The target was the alpha subunit of sulfopyruvate decarboxylase from Nitrospirota. The site was a largely helical surface, with nonpolar side chains bordered by polar and charged ones, and the binder was a helical miniprotein of 79 residues. All structures and changes in binding described here were computed, not measured.

Target sequence: MIESDVFVQALENLGVNFFTGVPDSLLGGIIEELLTRKLYTPAVREDEAVAMAAGAYMAGKVSAVLMQNSGLGTALNTLISLNMIYRQPCILLVSWRGFEGKDAPEHLVMGETMPQLLDTMRIPHRTLSEPTMMDDLRWVGQTVMKQRIPVALLIKKGIIKGLHP

Starting binder: GREERAEIFLANLGDPNFRAALRSALSLFEQFGAQGPPTPENIAELERAIRSQPLPPAVKDALVEAFRDLADEVREIRS

In silico complex, binder last:
Amino acid sequence: MIESDVFVQALENLGVNFFTGVPDSLLGGIIEELLTRKLYTPAVREDEAVAMAAGAYMAGKVSAVLMQNSGLGTALNTLISLNMIYRQPCILLVSWRGFEGKDAPEHLVMGETMPQLLDTMRIPHRTLSEPTMMDDLRWVGQTVMKQRIPVALLIKKGIIKGLHP
Amino acid sequence: GREERAEIFLANLGDPNFRAALRSALSLFEQFGAQGPPTPENIAELERAIRSQPLPPAVKDALVEAFRDLADEVREIRS
Repeated sequence: MIESDVFVQALENLGVNFFTGVPDSLLGGIIEELLTRKLYTPAVREDEAVAMAAGAYMAGKVSAVLMQNSGLGTALNTLISLNMIYRQPCILLVSWRGFEGKDAPEHLVMGETMPQLLDTMRIPHRTLSEPTMMDDLRWVGQTVMKQRIPVALLIKKGIIKGLHP
Repeated sequence: GREERAEIFLANLGDPNFRAALRSALSLFEQFGAQGPPTPENIAELERAIRSQPLPPAVKDALVEAFRDLADEVREIRS
């Protein structure tokens, strides 16, 4: 598993300096690390988070937005009708709820269909892997900056160390 | 300049009134995009929407400048 502080530090080293989103338990370790670093600005909804990331980009920041995969549905119109058209980039850090049908019932359909949804939206995406973490992050950082569109990094359960209450 | 605008944006991204104004302006930009690049009439409508918000004048100025720049960038992307 990847340590949350290592993951967040690698994102900062790539120039990511604004983080927003809607929390999800699979991203808990990342969120706690961001809170410790005073980097996290929470949003109420995923479409708000994406809009805030666009505002931060207008202010010269490189943004990441945290959400669970169902949040792509909430942010769909904003991602397509604003971010893609007006070249408002952000890195989507998306927890993959319902991967391989292993989750609560409400996550199963989006878990099965998320990659196809991203492909339909023309959002480049990569699944985070521990052996290739630095290559995955470098690809995301280069792609988001070069293409100036949203780019997604998909995070499966068990890849990043979470908080253990 | 742009540094001052950036400082104003970042200082206000936690403010619900600023978030609402930003979201409203972006929503108008989404609507404009259905017909091509924003027109001068579209930008005037957006400016009025921003100016009607309960925000300090300097913050409203920063929003207006940012969206004028965005409209210019969209025209350059098309050309």

In the starting model, the binder's first helix lay against target F18, A56 and A59. Its second helix ran from target M52 and G55 past A51 and L82 to Y86, while its fourth reached target M58, Y86, R87 and R148. Each variant was built on the best design so far, called the reference, and all substitutions refer to the binder.

## Variant 1: helices 1 and 2

The sequence containing A6->G/L13->A/G33->A was predicted to bind the target much more tightly. Binder A6 had rested against target A59, whereas glycine made a backbone-to-backbone hydrogen bond with it. The shorter side chain at binder position 13 kept target F18 but let go of A56. In the second helix, binder A33 lay against target Y86, in place of the glycine's backbone hydrogen bond.

Binder F9 also gained contact with target F18 and M52, and binder R5 with target A59. Smaller side chains may have let the first helix settle closer, though no substitution could be credited individually. All three were carried forward in the new reference.

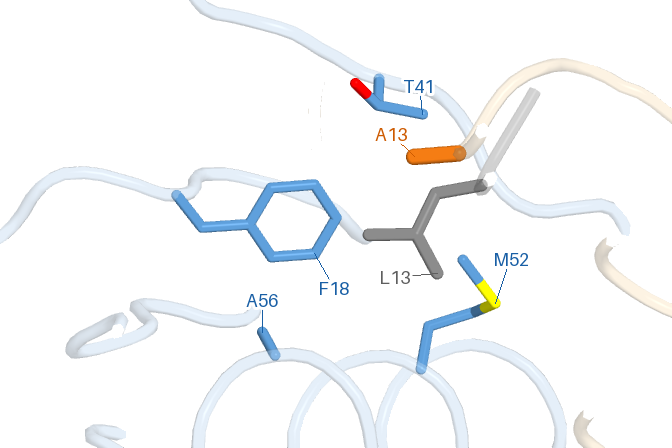
L13->A beside target F18, T41, M52 and A56, with the old side chain in gray, the new one in orange and target residues in blue. In every panel, a dashed line is a polar contact in that particular model; the discussion ignores those that don't recur across predictions.

## Variant 2: position 26

Relative to the reference, L26->Y made the design a far poorer predicted binder. Leucine, midway along the second helix, had sat against target A51 and L82. Tyrosine kept both, reached target A54 and T78, and hydrogen-bonded to target N83.

However, binder R19 lost its hydrogen bond to the backbone of target P42, binder R23 left target A51, and binder F29 left target Y86. With these neighbors, the larger ring seemingly could be accommodated only by disturbing contacts along the helix. Leucine was retained.

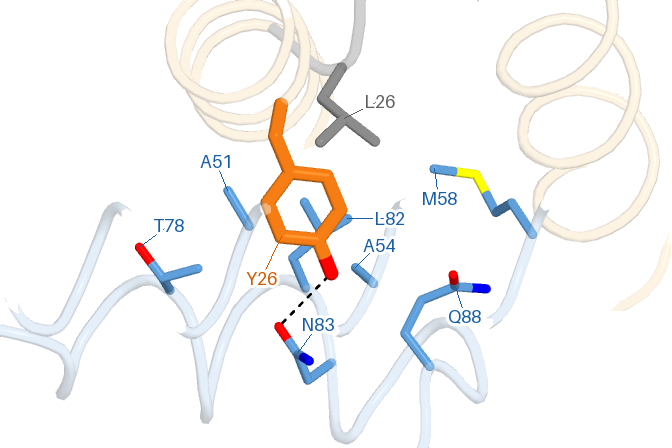
L26->Y among target A51, A54, M58, T78, L82, N83 and Q88.

## Variant 3: positions 7, 26 and 34

Once E7->K/L26->A/A34->S was introduced, the modelled interaction weakened sharply. Alanine at binder position 26 only grazed target A51 and L82, which leucine had covered. Binder position 7 made no lasting contact with either residue, and S34 lost the alanine's marginal touch on target Y86.

Binder E30 gained hydrogen bonds to target N77 and T78, evidently not enough to compensate. An underfilled nonpolar patch at position 26 was the likeliest explanation, although that substitution was not tested alone. The reference did not change.

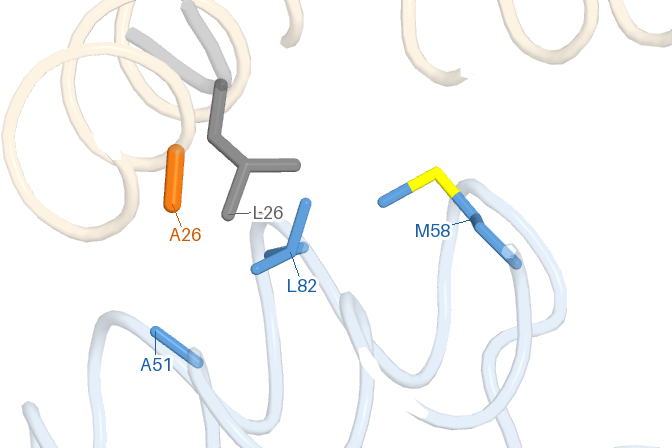
L26->A with target A51, M58 and L82.

## Variant 4: position 22

Due to L22->V, the predicted interaction was severely undermined. Leucine in the second helix had spanned target M52 and G55, but valine reached only M52. Binder R23 also shifted from target A51 toward E48.

A glycine on a target helix leaves a hollow that a partner's side chain can fill. Valine was probably too short to do that, and its branching next to the backbone also suits helices less well. It was not kept.

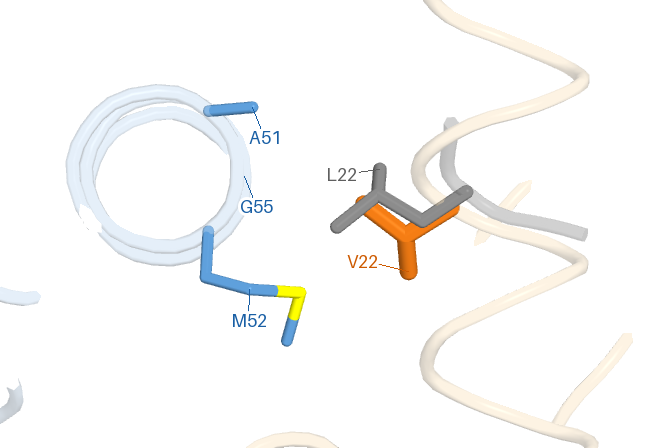
L22->V facing target A51, M52 and G55.

## Variant 5: positions 13, 27 and 42

For the binder carrying A13->R/S27->R/N42->Q, association with the target was computed to be strongly disfavored relative to the reference. Binder R13 maintained the alanine's contact with target F18 and added a hydrogen bond to target T41. Binder positions 27 and 42 had no persistent target contact before or after.

The contacts did not explain the drop. Confining a long, charged side chain beside an aromatic ring may have cost more than the hydrogen bond returned, but that was only a guess. The substitutions were discarded.

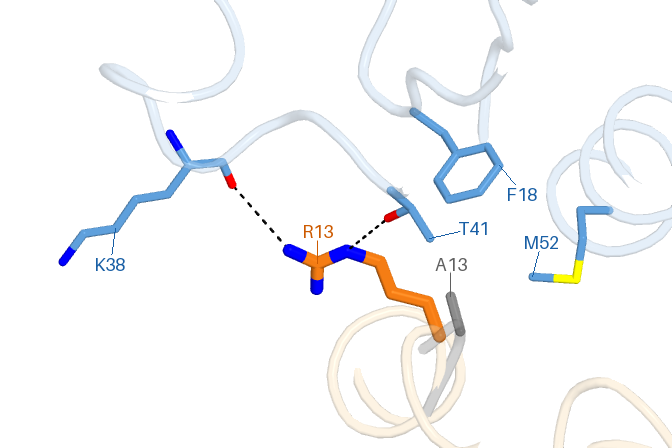
A13->R near target F18, K38, T41 and M52.

## Variant 6: positions 5, 33 and 34

The sequence containing R5->I/A33->L/A34->Y was expected to bind far more loosely. It could not be placed reliably on the target, so its contacts were unknown.

In the reference, binder R5 hydrogen-bonded to the backbone of target M58, which an isoleucine side chain cannot do. Binder A33 sat against target Y86, with A34 just brushing it, so larger residues there might have crowded the tyrosine. Neither explanation was isolated, and the reference stood.

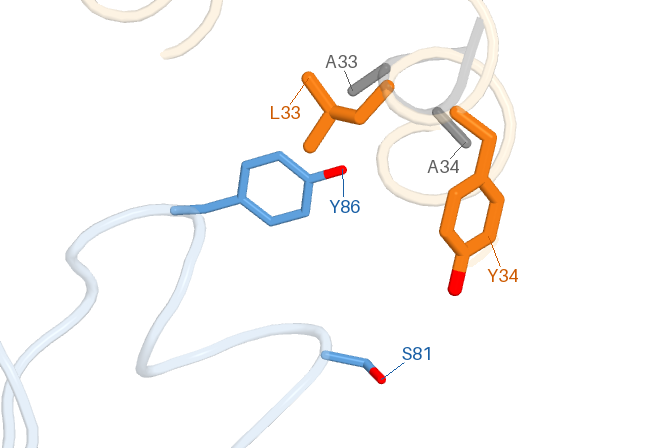
A33->L/A34->Y near target S81 and Y86, with the variant overlaid on the earlier design's pose.

## Variant 7: positions 5, 19 and 29

Relative to the reference, R5->K/R19->K/F29->M produced a much poorer binder in the prediction. Binder K5 still touched target A59 but lacked the hydrogen bond to the M58 backbone. Binder K19 stayed against target M52 while losing both the salt bridge to E48 and the hydrogen bond to the P42 backbone. Binder M29 kept the contact with target Y86 and added a backbone hydrogen bond to it.

Lysine preserves arginine's charge but lacks its broad guanidinium group, which can donate hydrogen bonds in several directions. That difference plausibly accounted for the missing polar contacts. Nothing was carried forward.

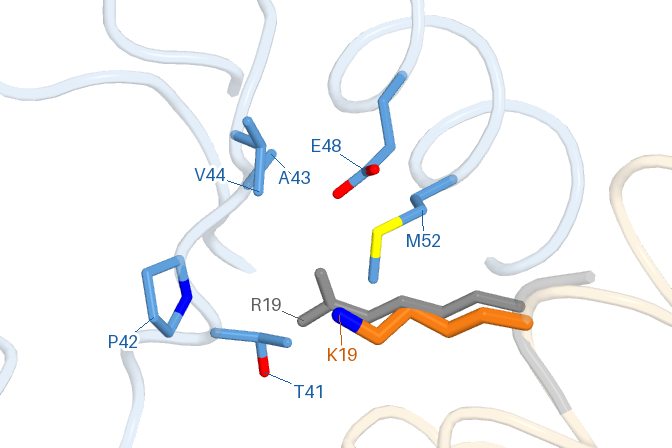
R19->K with target T41, P42, A43, V44, E48 and M52.

## Variant 8: position 29

Once F29->M was introduced alone, the predicted interaction persisted essentially unaltered. Methionine covered target Y86 as phenylalanine had, and binder positions 29 and 33 both gained backbone hydrogen bonds to it, while binder F9 lost target M52.

An aromatic ring therefore seemed unnecessary here. The result also pointed to one or both lysines as the cause of the previous variant's decline. The reference kept F29.

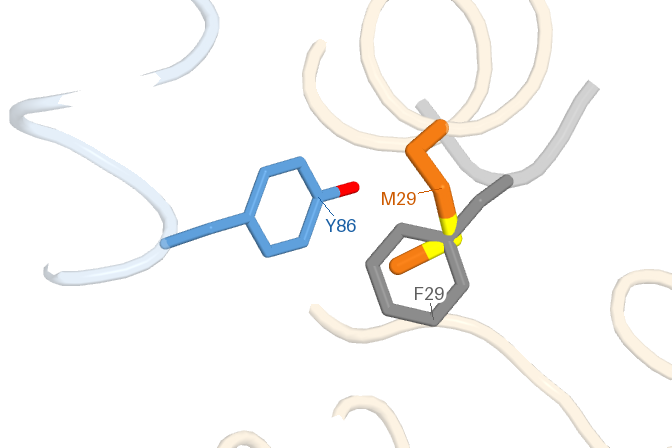
F29->M against target Y86.

## Variant 9: positions 6, 13 and 62

Due to G6->A/A13->R/A62->V, the modelled interaction was heavily undermined. Restoring alanine at binder position 6 removed the backbone hydrogen bond with target A59, leaving only glancing contact with A59 and K61. Binder R13 again hydrogen-bonded to target T41, this time losing target F18. Binder position 62 made no regular contact in either form.

Both first-helix substitutions added bulk, which may have hindered a close approach, although their effects could not be separated. The reference was unchanged.

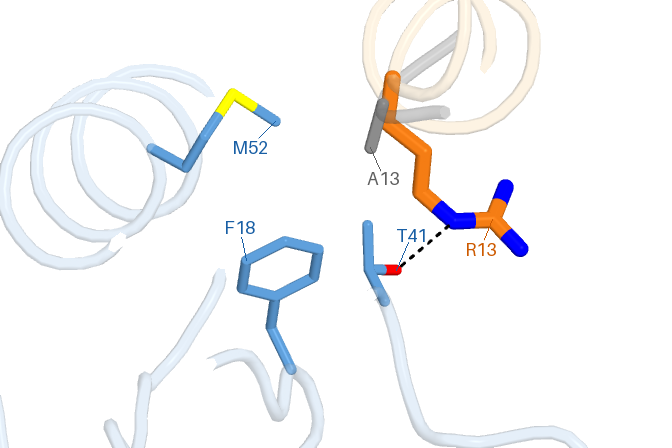
A13->R alongside target F18, T41 and M52.

## Variant 10: positions 5, 22 and 77

For the binder carrying R5->K/L22->M/I77->K, predicted association was greatly disfavored compared with the reference. Binder K5 again lacked the hydrogen bond to the backbone of target M58, while binder M22 preserved leucine's contacts with target M52 and G55.

In the fourth helix, binder I77 had leaned on target R87, and lysine put a positive charge next to that arginine. Repulsion and the lost hydrogen bond were more obvious suspects than the methionine, but none was tested singly, and none was adopted.

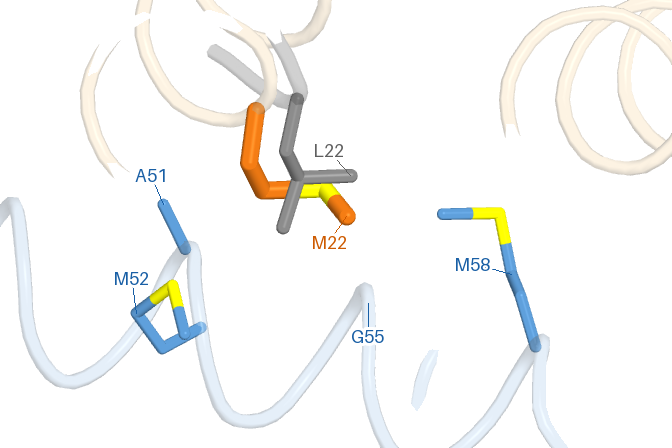
L22->M beside target A51, M52, G55 and M58.

## Variant 11: position 23

The sequence containing R23->F was predicted to bind the target more tightly. Arginine at this second-helix position had formed a salt bridge with target D47 in the starting design, but in the reference it merely lay against target A51. Phenylalanine covered target E48, A51 and M52.

Despite the acidic neighborhood, the methyl of A51, the methionine and the aliphatic stem of E48 apparently offered a good surface for a flat, nonpolar ring. This variant became the reference.

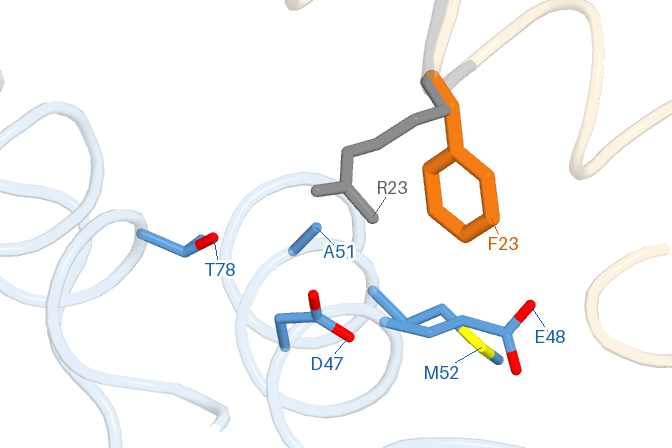
R23->F with target D47, E48, A51, M52 and T78.

## Variant 12: positions 26, 66 and 68

Relative to the new reference, L26->Y/A66->Q/R68->K gave a poorer predicted binder. Binder Y26 again extended beyond target A51 and L82 to A54 and T78, hydrogen-bonding to N83. Binder Q66 kept the alanine's contact with target M58 and added A59 and a hydrogen bond to the G55 backbone. Binder position 68 had no stable target contact either way.

Meanwhile, binder R19 lost its links to target P42 and E48, and binder F23 slipped off target A51. The resemblance to variant 2 suggested that tyrosine was again disturbing its neighbors. The set was dropped.

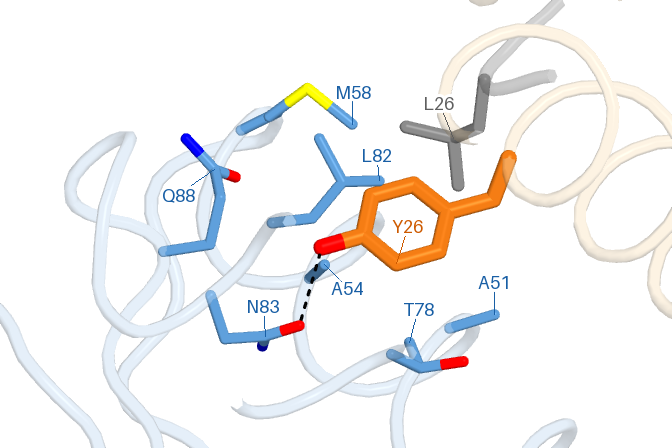
L26->Y surrounded by target A51, A54, M58, T78, L82, N83 and Q88.

## Variant 13: positions 22, 26 and 78

Once L22->F/L26->Y/R78->L was introduced, the computed interaction strengthened. Binder L22 had been touching only target G55 in this reference, whereas F22 spread across target A51, M52, G55 and M58. Binder Y26 kept target A51 and L82, added A54, M58 and Q88, and hydrogen-bonded to N83, including its backbone. Binder L78 gave up the arginine's faint contact with target Y86.

Binder R19 and F23 gained contacts with target E48 and D47, respectively, although binder R5 and G6 lost their hydrogen bonds. Tyrosine now lay toward target M58 and Q88 instead of T78, so the ring at position 22 may have supported a better-fitting arrangement. That pairing was not tested without R78->L, and all three entered the reference.

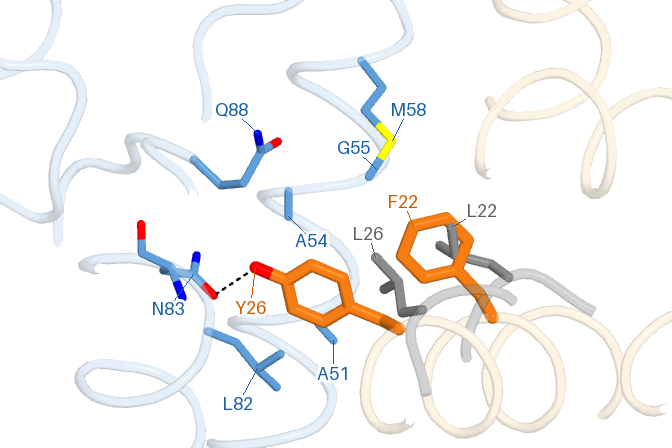
L22->F/L26->Y against target A51, A54, G55, M58, L82, N83 and Q88.

## Variant 14: positions 19, 20 and 70

Due to R19->Q/A20->I/L70->I, the predicted interaction was badly undermined, and the model yielded no trustworthy placement of the binder.

In the reference, binder R19 hydrogen-bonded to target T20, formed a salt bridge with E48 and lay along A43 and M52. Neutral, shorter glutamine could not supply that salt bridge. Binder A20 had skimmed target E48 and binder L70 had rested on target M58, so the isoleucines might also have interfered. The reference was retained.

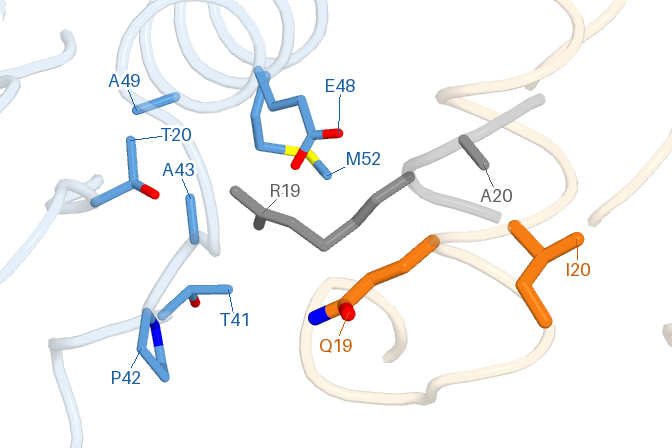
R19->Q/A20->I near target T20, T41, P42, A43, E48, A49 and M52.

## Variant 15: positions 10, 23 and 64

For the binder carrying L10->A/F23->R/V64->I, modelled association was far less favorable than for the reference. Binder L10 had contacted target F18 and K61, but alanine scarcely reached K61. Binder R23 traded the ring's coverage of target D47, E48 and A51 for a salt bridge with E48. Binder position 64 remained without a consistent contact.

Binder F18 and R19 also came away from target M52. Lost nonpolar packing probably outweighed the salt bridge, in line with variant 11, and the substitutions were not kept.

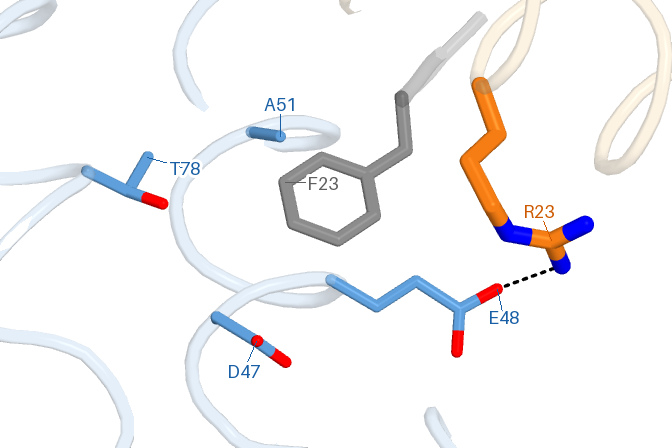
F23->R beside target D47, E48, A51 and T78.

## The best design

Variant 13 was the best overall, with a confidently modelled interface and much stronger predicted binding than the start. It carried A6->G/L13->A/L22->F/R23->F/L26->Y/G33->A/R78->L.

Final binder: GREERGEIFLANAGDPNFRAAFFSAYSLFEQFAAQGPPTPENIAELERAIRSQPLPPAVKDALVEAFRDLADEVREILS

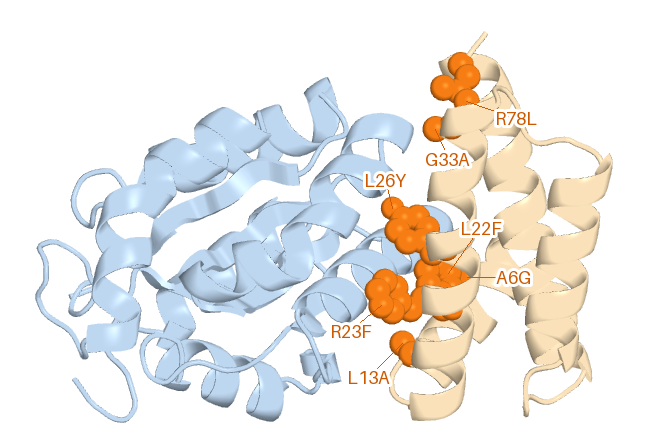
The whole final complex, with the target in pale blue, the binder in pale orange and side chains differing from the start as orange spheres.

## What the predictions favored

The predictions favored large nonpolar side chains on the binder's second helix: F22 over target M52, G55 and M58, and F23 over target E48 and A51. Position 26 needed to cover target A51 and L82. Leucine served, while tyrosine, with its hydrogen bonding to target N83, appeared in an improved design only alongside F22 and L78. Arginine seemed best at binder position 19, where it paired with target E48.

On the first helix, the favored designs combined bulky F9 and L10 with small G6 and A13 along target F18 and A59. Target Y86 accepted phenylalanine or methionine at binder position 29, with a small residue at 33. The fourth helix contributed L70 against target M58, V74 and I77 around target Y86 and R87, and E73 paired with target R148.

The clearest things to avoid were valine at binder position 22 and tyrosine at 26 without accompanying changes. Variants with several substitutions also cautioned against shrinking positions 10 or 26, adding bulk at 13, 33 or 34, replacing R19, swapping R5 while it bonded to the target backbone, or putting a positive charge beside target R87.